# Side-chain replacements in a minibinder against a glutaredoxin domain-containing protein

The target is a glutaredoxin domain-containing protein.

Target sequence: MGNFFTKAPIASSPEFAKFVEKTIHENCVVVFSKTYCPHCNTVKTIFDNLRVNYKTIELNRREDGEQIMSVLQEISQKRTVPRVFVNGDCIGGCDDTKALYKSGKLQEKINECSEMKETS

Starting binder sequence: SILRILIRILIRQNYTAYYTFQALRVAAGEGSPEAQRLREAKEIVAEFFEDAIDRLERALEREERRARRLGLPPQ

All structures and effects on binding described here are computed predictions rather than measurements.

## p.Glu47Lys and p.Glu50Leu

The binder bearing p.Glu47Lys and p.Glu50Leu, both in its second helix, is predicted to stick to the target far worse than the starting design, which remains the running best. Originally, binder Glu47 forms a salt bridge with target Arg79. Binder Glu50 pairs with target Lys34, rests against Thr80 and makes backbone hydrogen bonds with Tyr36 and Val81. The mutant cannot be placed reliably on the target. Lysine may repel the arginine, and a leucine side chain cannot form hydrogen bonds, but the two effects are not separable.

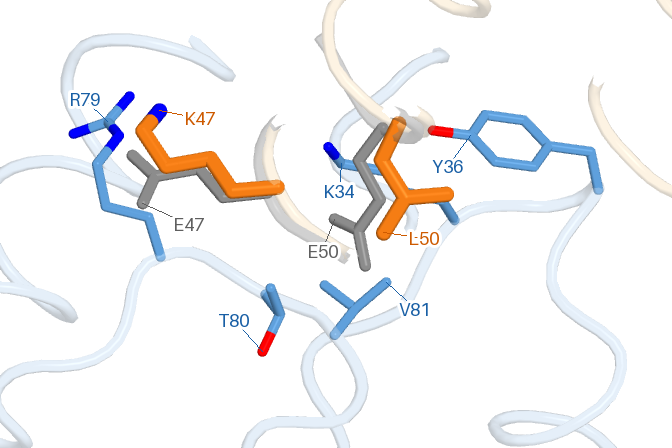
Replacements p.Glu47Lys and p.Glu50Leu are laid onto the earlier pose, with old side chains in gray, new ones in orange, and target Lys34, Tyr36, Arg79, Thr80 and Val81 in blue. These views use one predicted model apiece and draw its polar contacts as dashes; only those that persist from model to model count as bonds in the text.

## p.Glu43Asn and p.Glu47Asp

The prediction flags p.Glu43Asn with p.Glu47Asp as a possible loss of affinity, and neither is kept. On the second helix, binder Glu43 lies against target Lys78 and hydrogen-bonds to Thr80, whereas its asparagine substitute only grazes target His39 and Asp95. Binder Asp47 finds no lasting partner in place of target Arg79. The binder shifts, moving its Tyr18 away from target Asp95 toward Pro38 and Thr42. Both new side chains are shorter and may fail to reach the original partners.

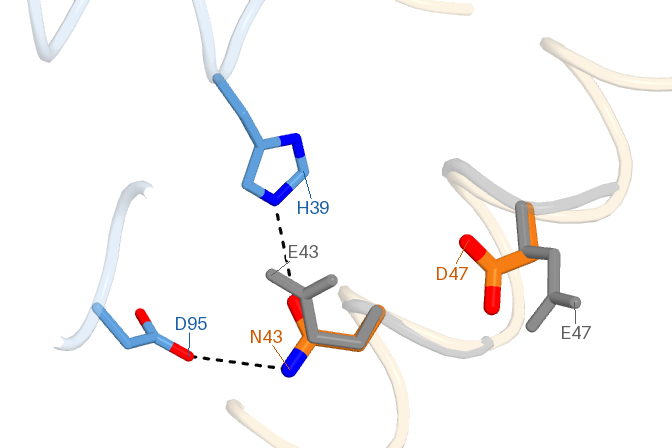
Replacements p.Glu43Asn and p.Glu47Asp appear with target His39 and Asp95, the old binder being laid onto the new pose.

## p.Gln13Ile and p.Glu50Gln

Together, p.Gln13Ile and p.Glu50Gln are predicted to render the binder more potent at binding the target, and this mutant becomes the running best. Position 13, in the first helix, has no persistent target contact before or after. Binder Gln50 gives up the salt bridge to target Lys34 but preserves the contacts with Tyr36, Thr80 and Val81. A neutral amide may be cheaper to shield from water than a carboxylate, although neither replacement can be credited alone.

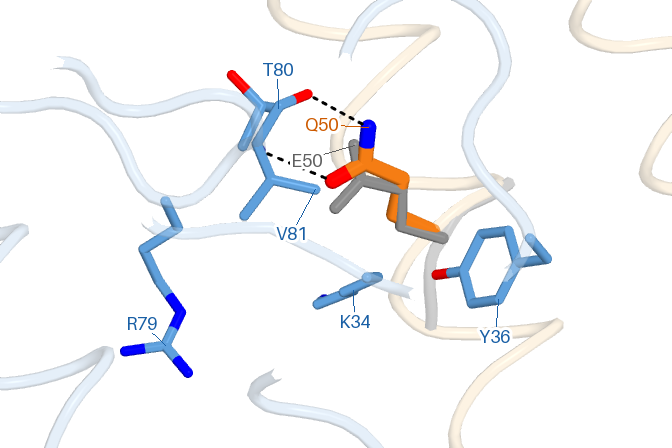
Replacement p.Glu50Gln is shown among target Lys34, Tyr36, Arg79, Thr80 and Val81.

## p.Tyr18Arg

The replacement p.Tyr18Arg leaves a much weaker predicted binder and is discarded. From the first helix, binder Tyr18 leans on target His39 and hydrogen-bonds to Asp95. Arginine could in principle pair with that aspartate, yet no dependable binding arrangement emerges. The aromatic ring probably matters here, and the added positive charge may also sit poorly near target Lys98.

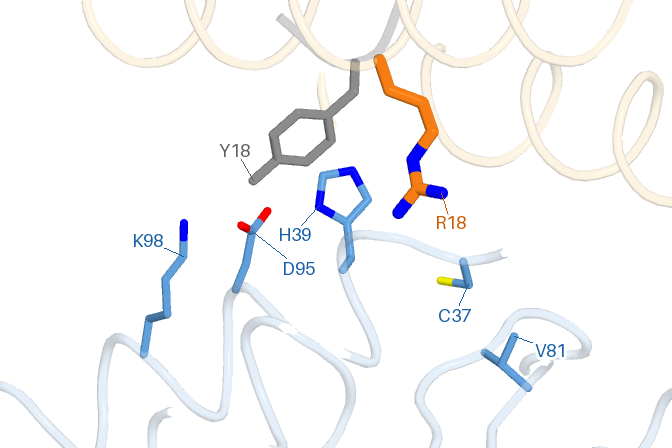
Replacement p.Tyr18Arg is laid onto the earlier pose beside target His39, Asp95 and Lys98.

## p.Arg25Asp and p.Gln50Val

For p.Arg25Asp with p.Gln50Val, computed binding is greatly weakened relative to the running best, which is retained. In the first helix, binder Arg25 forms a salt bridge with target Asp95, while aspartate there makes no stable contact. Binder Val50 lies against target Lys34 and Tyr36 but lacks the glutamine's hydrogen bonds. The binder slips, and its Tyr18 loses the hydrogen bond to target Asp95. Losing a polar anchor at position 50 is a plausible cause, though the charge reversal may contribute.

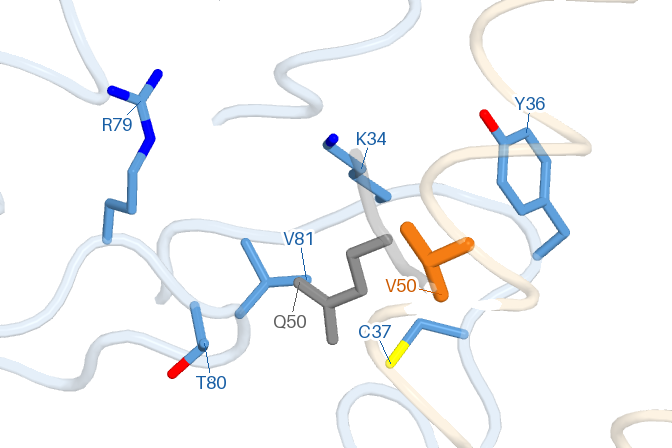
Replacement p.Gln50Val is shown with target Lys34, Tyr36, Thr80 and Val81.

## p.Asp54Asn

With p.Asp54Asn, the modelled binder appears to bind far less tightly, so the aspartate stays. Binder Asp54, on the second helix, sits against target Lys34 in a salt bridge and hydrogen-bonds to Tyr36. The mutant has no well-defined position on the target. Because asparagine is almost the same size, the result suggests that the charged carboxylate is what this site needs.

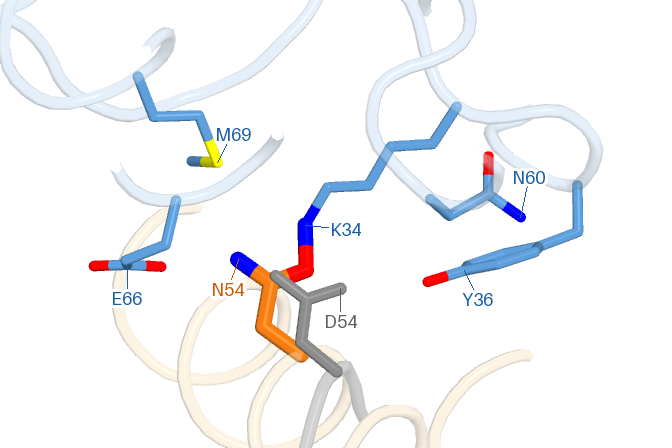
Replacement p.Asp54Asn is shown with target Lys34, Tyr36 and Asn60.

## p.Glu43Trp and p.Gln50Val

The binder bearing p.Glu43Trp and p.Gln50Val is expected to adhere far worse than the running best and is set aside. Its placement is too uncertain to assign new contacts. A bulky indole replaces the glutamate that meets target Lys78 and Thr80, while valine removes the amide beside target Tyr36 and Val81. Every mutant so far with an aliphatic residue at position 50 fares badly, but each carries a second replacement.

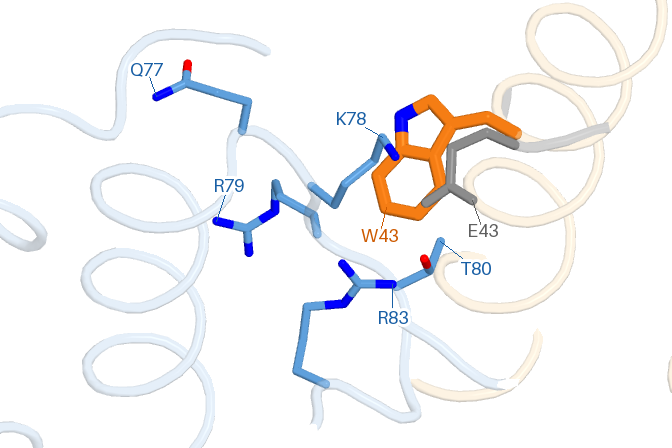
Replacement p.Glu43Trp is laid onto the earlier pose near target Lys78, Arg79 and Thr80.

## p.Tyr15Pro and p.Glu43Asp

The pair p.Tyr15Pro and p.Glu43Asp is flagged for a large predicted loss of affinity and is not carried forward. In the running best, Tyr15 of the first helix covers target Pro38 and His39, and binder Glu43 reaches target Lys78 and Thr80. The mutant yields no trustworthy complex. Proline removes the ring and tends to disrupt helices, while aspartate shortens the acid's reach, so either could be responsible.

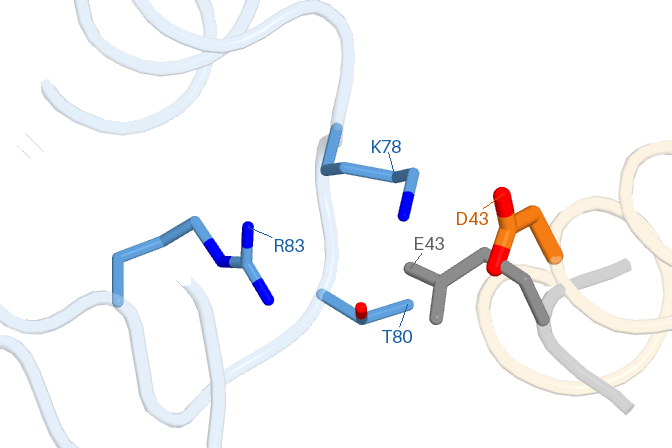
Replacement p.Glu43Asp is shown with target Lys78, Thr80 and Arg83.

## p.Ile53Val

The replacement p.Ile53Val renders the binder neither appreciably more nor less potent in predicted binding, and the running best keeps isoleucine. Both residues touch target Tyr36 from the second helix. Valine retains the branched, hydrophobic character, so the extra carbon of isoleucine seems dispensable.

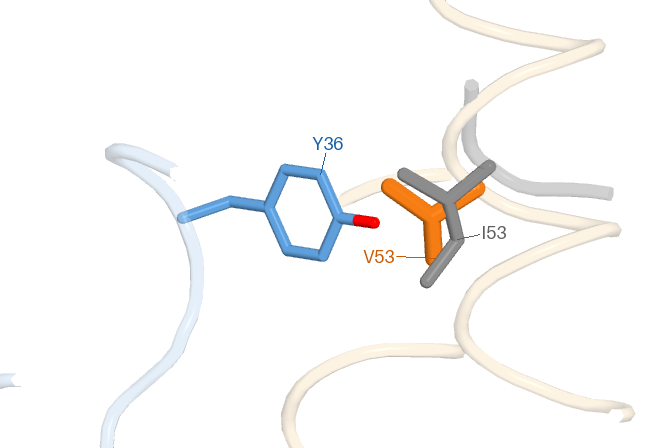
Replacement p.Ile53Val is shown beside target Tyr36.

## p.Asn14Tyr

The replacement p.Asn14Tyr leaves a much stronger predicted binder, which becomes the running best. Binder Asn14, in the first helix, has no consistent target partner. Tyrosine reaches across to target Tyr36, Pro38 and His39, and also hydrogen-bonds to the histidine. Its broad ring probably fills unused space against these cyclic side chains.

The surroundings adjust as well. Binder Tyr15 leaves target His39 and gains hydrogen bonds to Asn41 and the Tyr36 backbone. Binder Tyr18 trades its bond to target Asp95 for contact with Pro38, and binder Glu43 no longer rests on target Lys78. Some of the gain may come from this rearrangement.

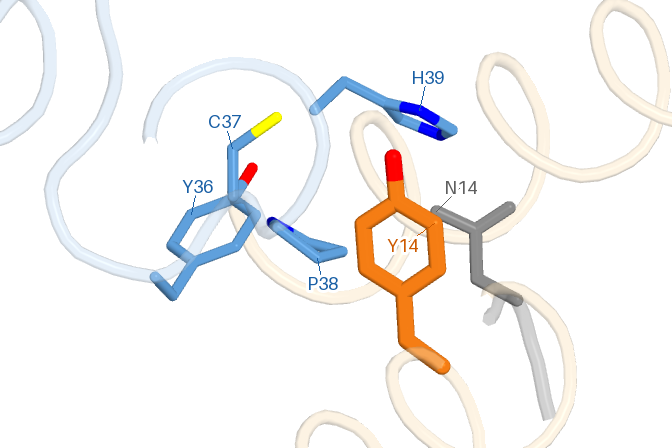
Replacement p.Asn14Tyr is shown with target Tyr36, Cys37, Pro38 and His39.

## p.Tyr15Trp

For p.Tyr15Trp, computed binding is essentially unchanged relative to the running best, so tyrosine remains. Tryptophan preserves the hydrogen bond to the backbone of target Tyr36 and the contact with Pro38. It lies against target Cys37 and Asn41 but loses the hydrogen bond to the latter, while binder Lys42 comes close to the similarly charged target Lys98. These gains and losses may cancel.

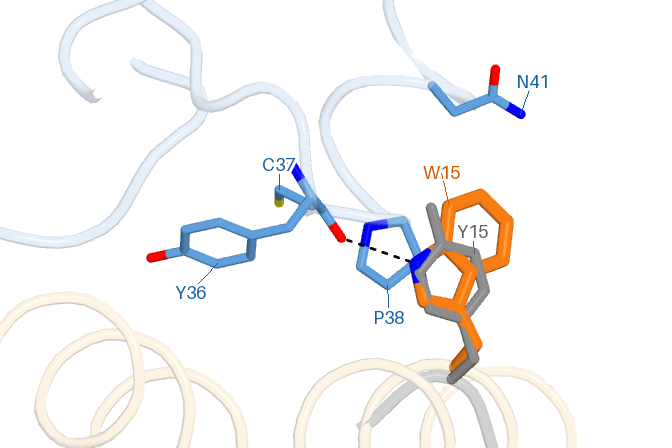
Replacement p.Tyr15Trp is shown with target Tyr36, Cys37, Pro38 and Asn41.

## p.Lys42Asp

With p.Lys42Asp, the modelled binder appears to bind more tightly and becomes the running best. Binder Lys42, on the second helix, touches target His39 and forms a salt bridge with Asp95. Aspartate keeps the histidine contact and adds a hydrogen bond to it, at the price of placing negative charge near target Asp95. Elsewhere, binder Glu43 gains a salt bridge with target Lys78, and binder Tyr15 settles against target Tyr36. These additions apparently outweigh the loss of the old ion pair.

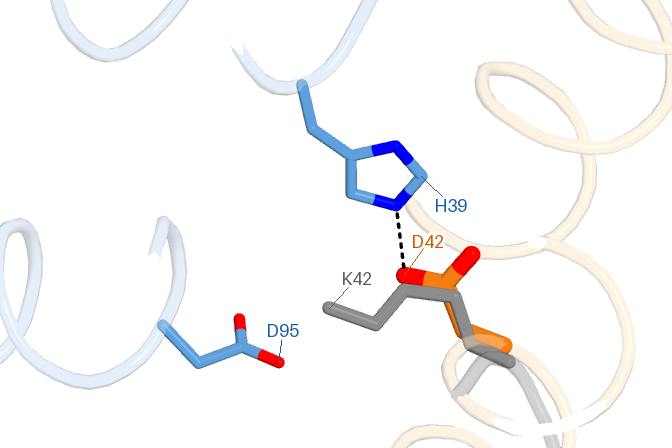
Replacement p.Lys42Asp is shown with target His39 and Asp95.

## p.Glu30Tyr and p.Glu47Asp

The binder bearing p.Glu30Tyr and p.Glu47Asp is predicted to stick far worse than the running best, and both replacements are dropped. Beforehand, Glu30 in the binder's loop merely brushes target Lys102, and binder Glu47 rests on target Thr80. The mutant docks differently: its Tyr30 meets target Arg51 and the backbone of Asn49, while its Asp47 bonds to target His39 and pairs with Lys98. These contacts belong to another arrangement and do not simply add to the existing interface. Which replacement drives the move is unresolved.

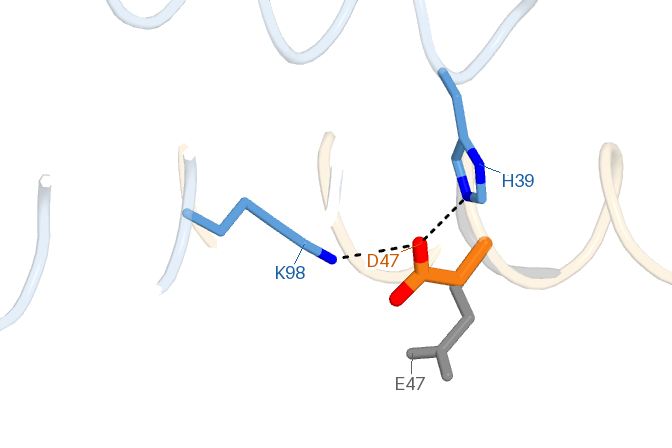
Replacement p.Glu47Asp appears with target His39 and Lys98, the old binder being laid onto the new pose.

## p.Arg25Ile

The prediction marks p.Arg25Ile as roughly neutral for affinity, and the running best is unchanged. Binder Arg25 pairs with target Asp95 but also lies near the positive Lys98, whereas isoleucine engages neither. Removing an attraction together with a repulsion may leave little net effect.

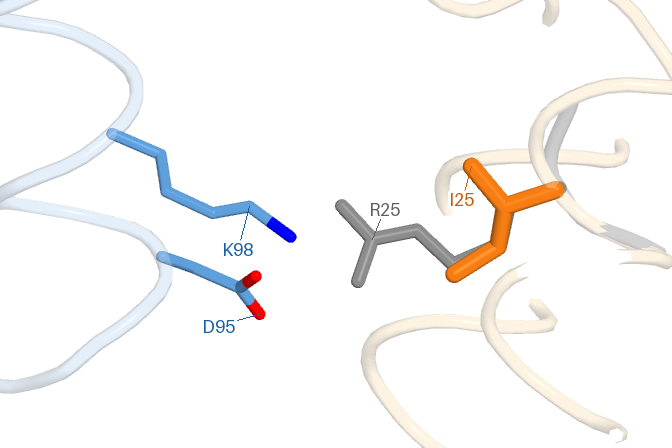
Replacement p.Arg25Ile is shown with target Asp95 and Lys98.

## p.Ile53Trp

The replacement p.Ile53Trp is predicted to render the binder far less potent at binding and is rejected. Tryptophan still touches target Tyr36, but its neighbours suffer. Binder Gln50 loses its backbone hydrogen bond with that tyrosine, binder Glu57 no longer lies against it, and binder Asp54 loses its packing with target Lys34. Since valine is tolerated here, the likely problem is that the large indole crowds a closely fitted patch.

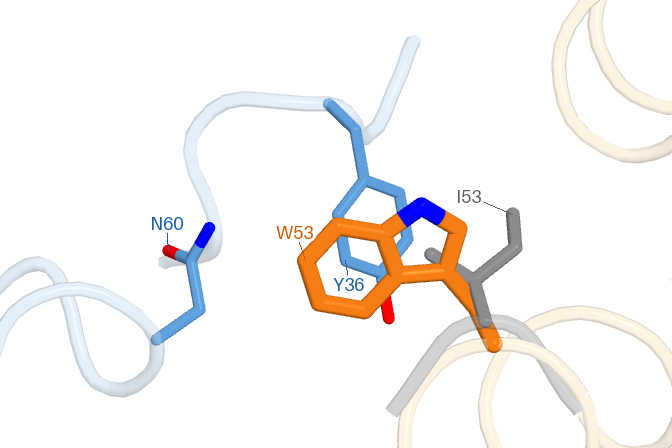
Replacement p.Ile53Trp is shown with target Tyr36 and Asn60.

## p.Ile11Ser

The replacement p.Ile11Ser leaves a binder predicted to be about equally good, and it is not adopted. Binder Ile11, in the first helix, rests on target Tyr36, which the smaller serine scarcely reaches. Binder Tyr15 also loses its packing and hydrogen bond with that residue. The contacts do not explain why these losses cost so little.

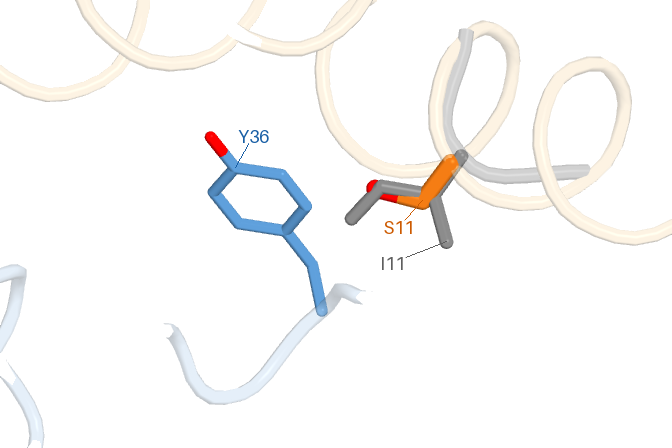
Replacement p.Ile11Ser is shown beside target Tyr36.

## p.Tyr15His

For p.Tyr15His, computed binding is about level with the running best, which again keeps tyrosine. Histidine maintains the hydrogen bond to the backbone of target Tyr36 and the contact with Pro38, while giving up packing on Tyr36 and the bond to Asn41. A smaller ring able to donate a hydrogen bond seems sufficient.

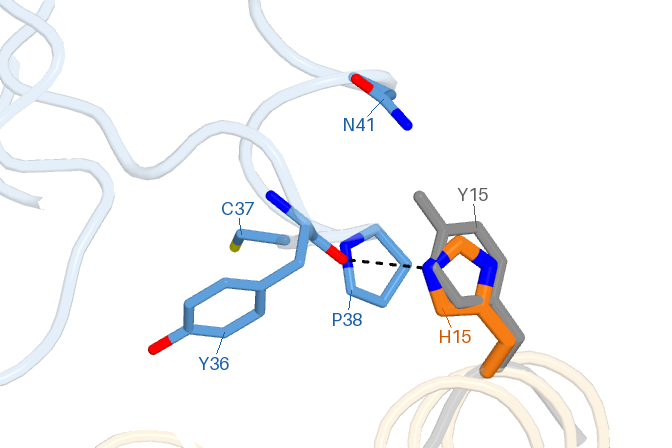
Replacement p.Tyr15His is shown with target Tyr36, Cys37, Pro38 and Asn41.

## The design carrying p.Gln13Ile, p.Asn14Tyr, p.Lys42Asp and p.Glu50Gln

The best design overall combines these four replacements. It is predicted to bind far better than the starting design, and its interface is modelled with confidence.

Final binder sequence: SILRILIRILIRIYYTAYYTFQALRVAAGEGSPEAQRLREADEIVAEFFQDAIDRLERALEREERRARRLGLPPQ

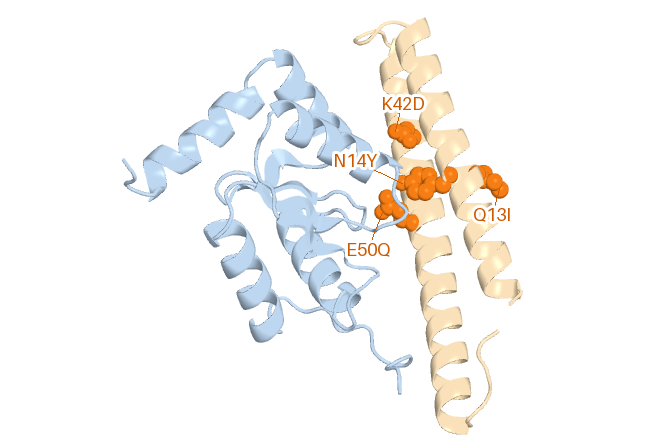
The final complex is shown with the target in pale blue, the binder in pale orange and the side chains that differ from the start as orange spheres.

The predictions favor a binder whose two helices enclose the target segment from Lys34 to His39. On the first helix, they favor aromatic side chains against target Tyr36, Pro38 and His39. Tyrosine at binder position 14 gives the clearest gain, position 18 strongly prefers tyrosine to arginine, and position 15 accepts tyrosine, tryptophan or histidine. Binder positions 11 and 25 are less demanding, tolerating serine and isoleucine respectively.

On the second helix, the favored residues are aspartate at 54 for target Lys34, aspartate at 42 for target His39, and a compact hydrophobic residue at 53 for target Tyr36. On the less direct evidence of paired replacements, position 50 suits a hydrogen-bonding side chain such as glutamine, and positions 43 and 47 are best left as glutamates facing the target loop from Lys78 to Thr80.

The predictions argue against neutralizing binder Asp54, putting tryptophan at 53 or exchanging the ring at 18 for arginine. With less certainty, they also disfavor proline at 15, aliphatic residues at 50 and shorter side chains at 43 and 47.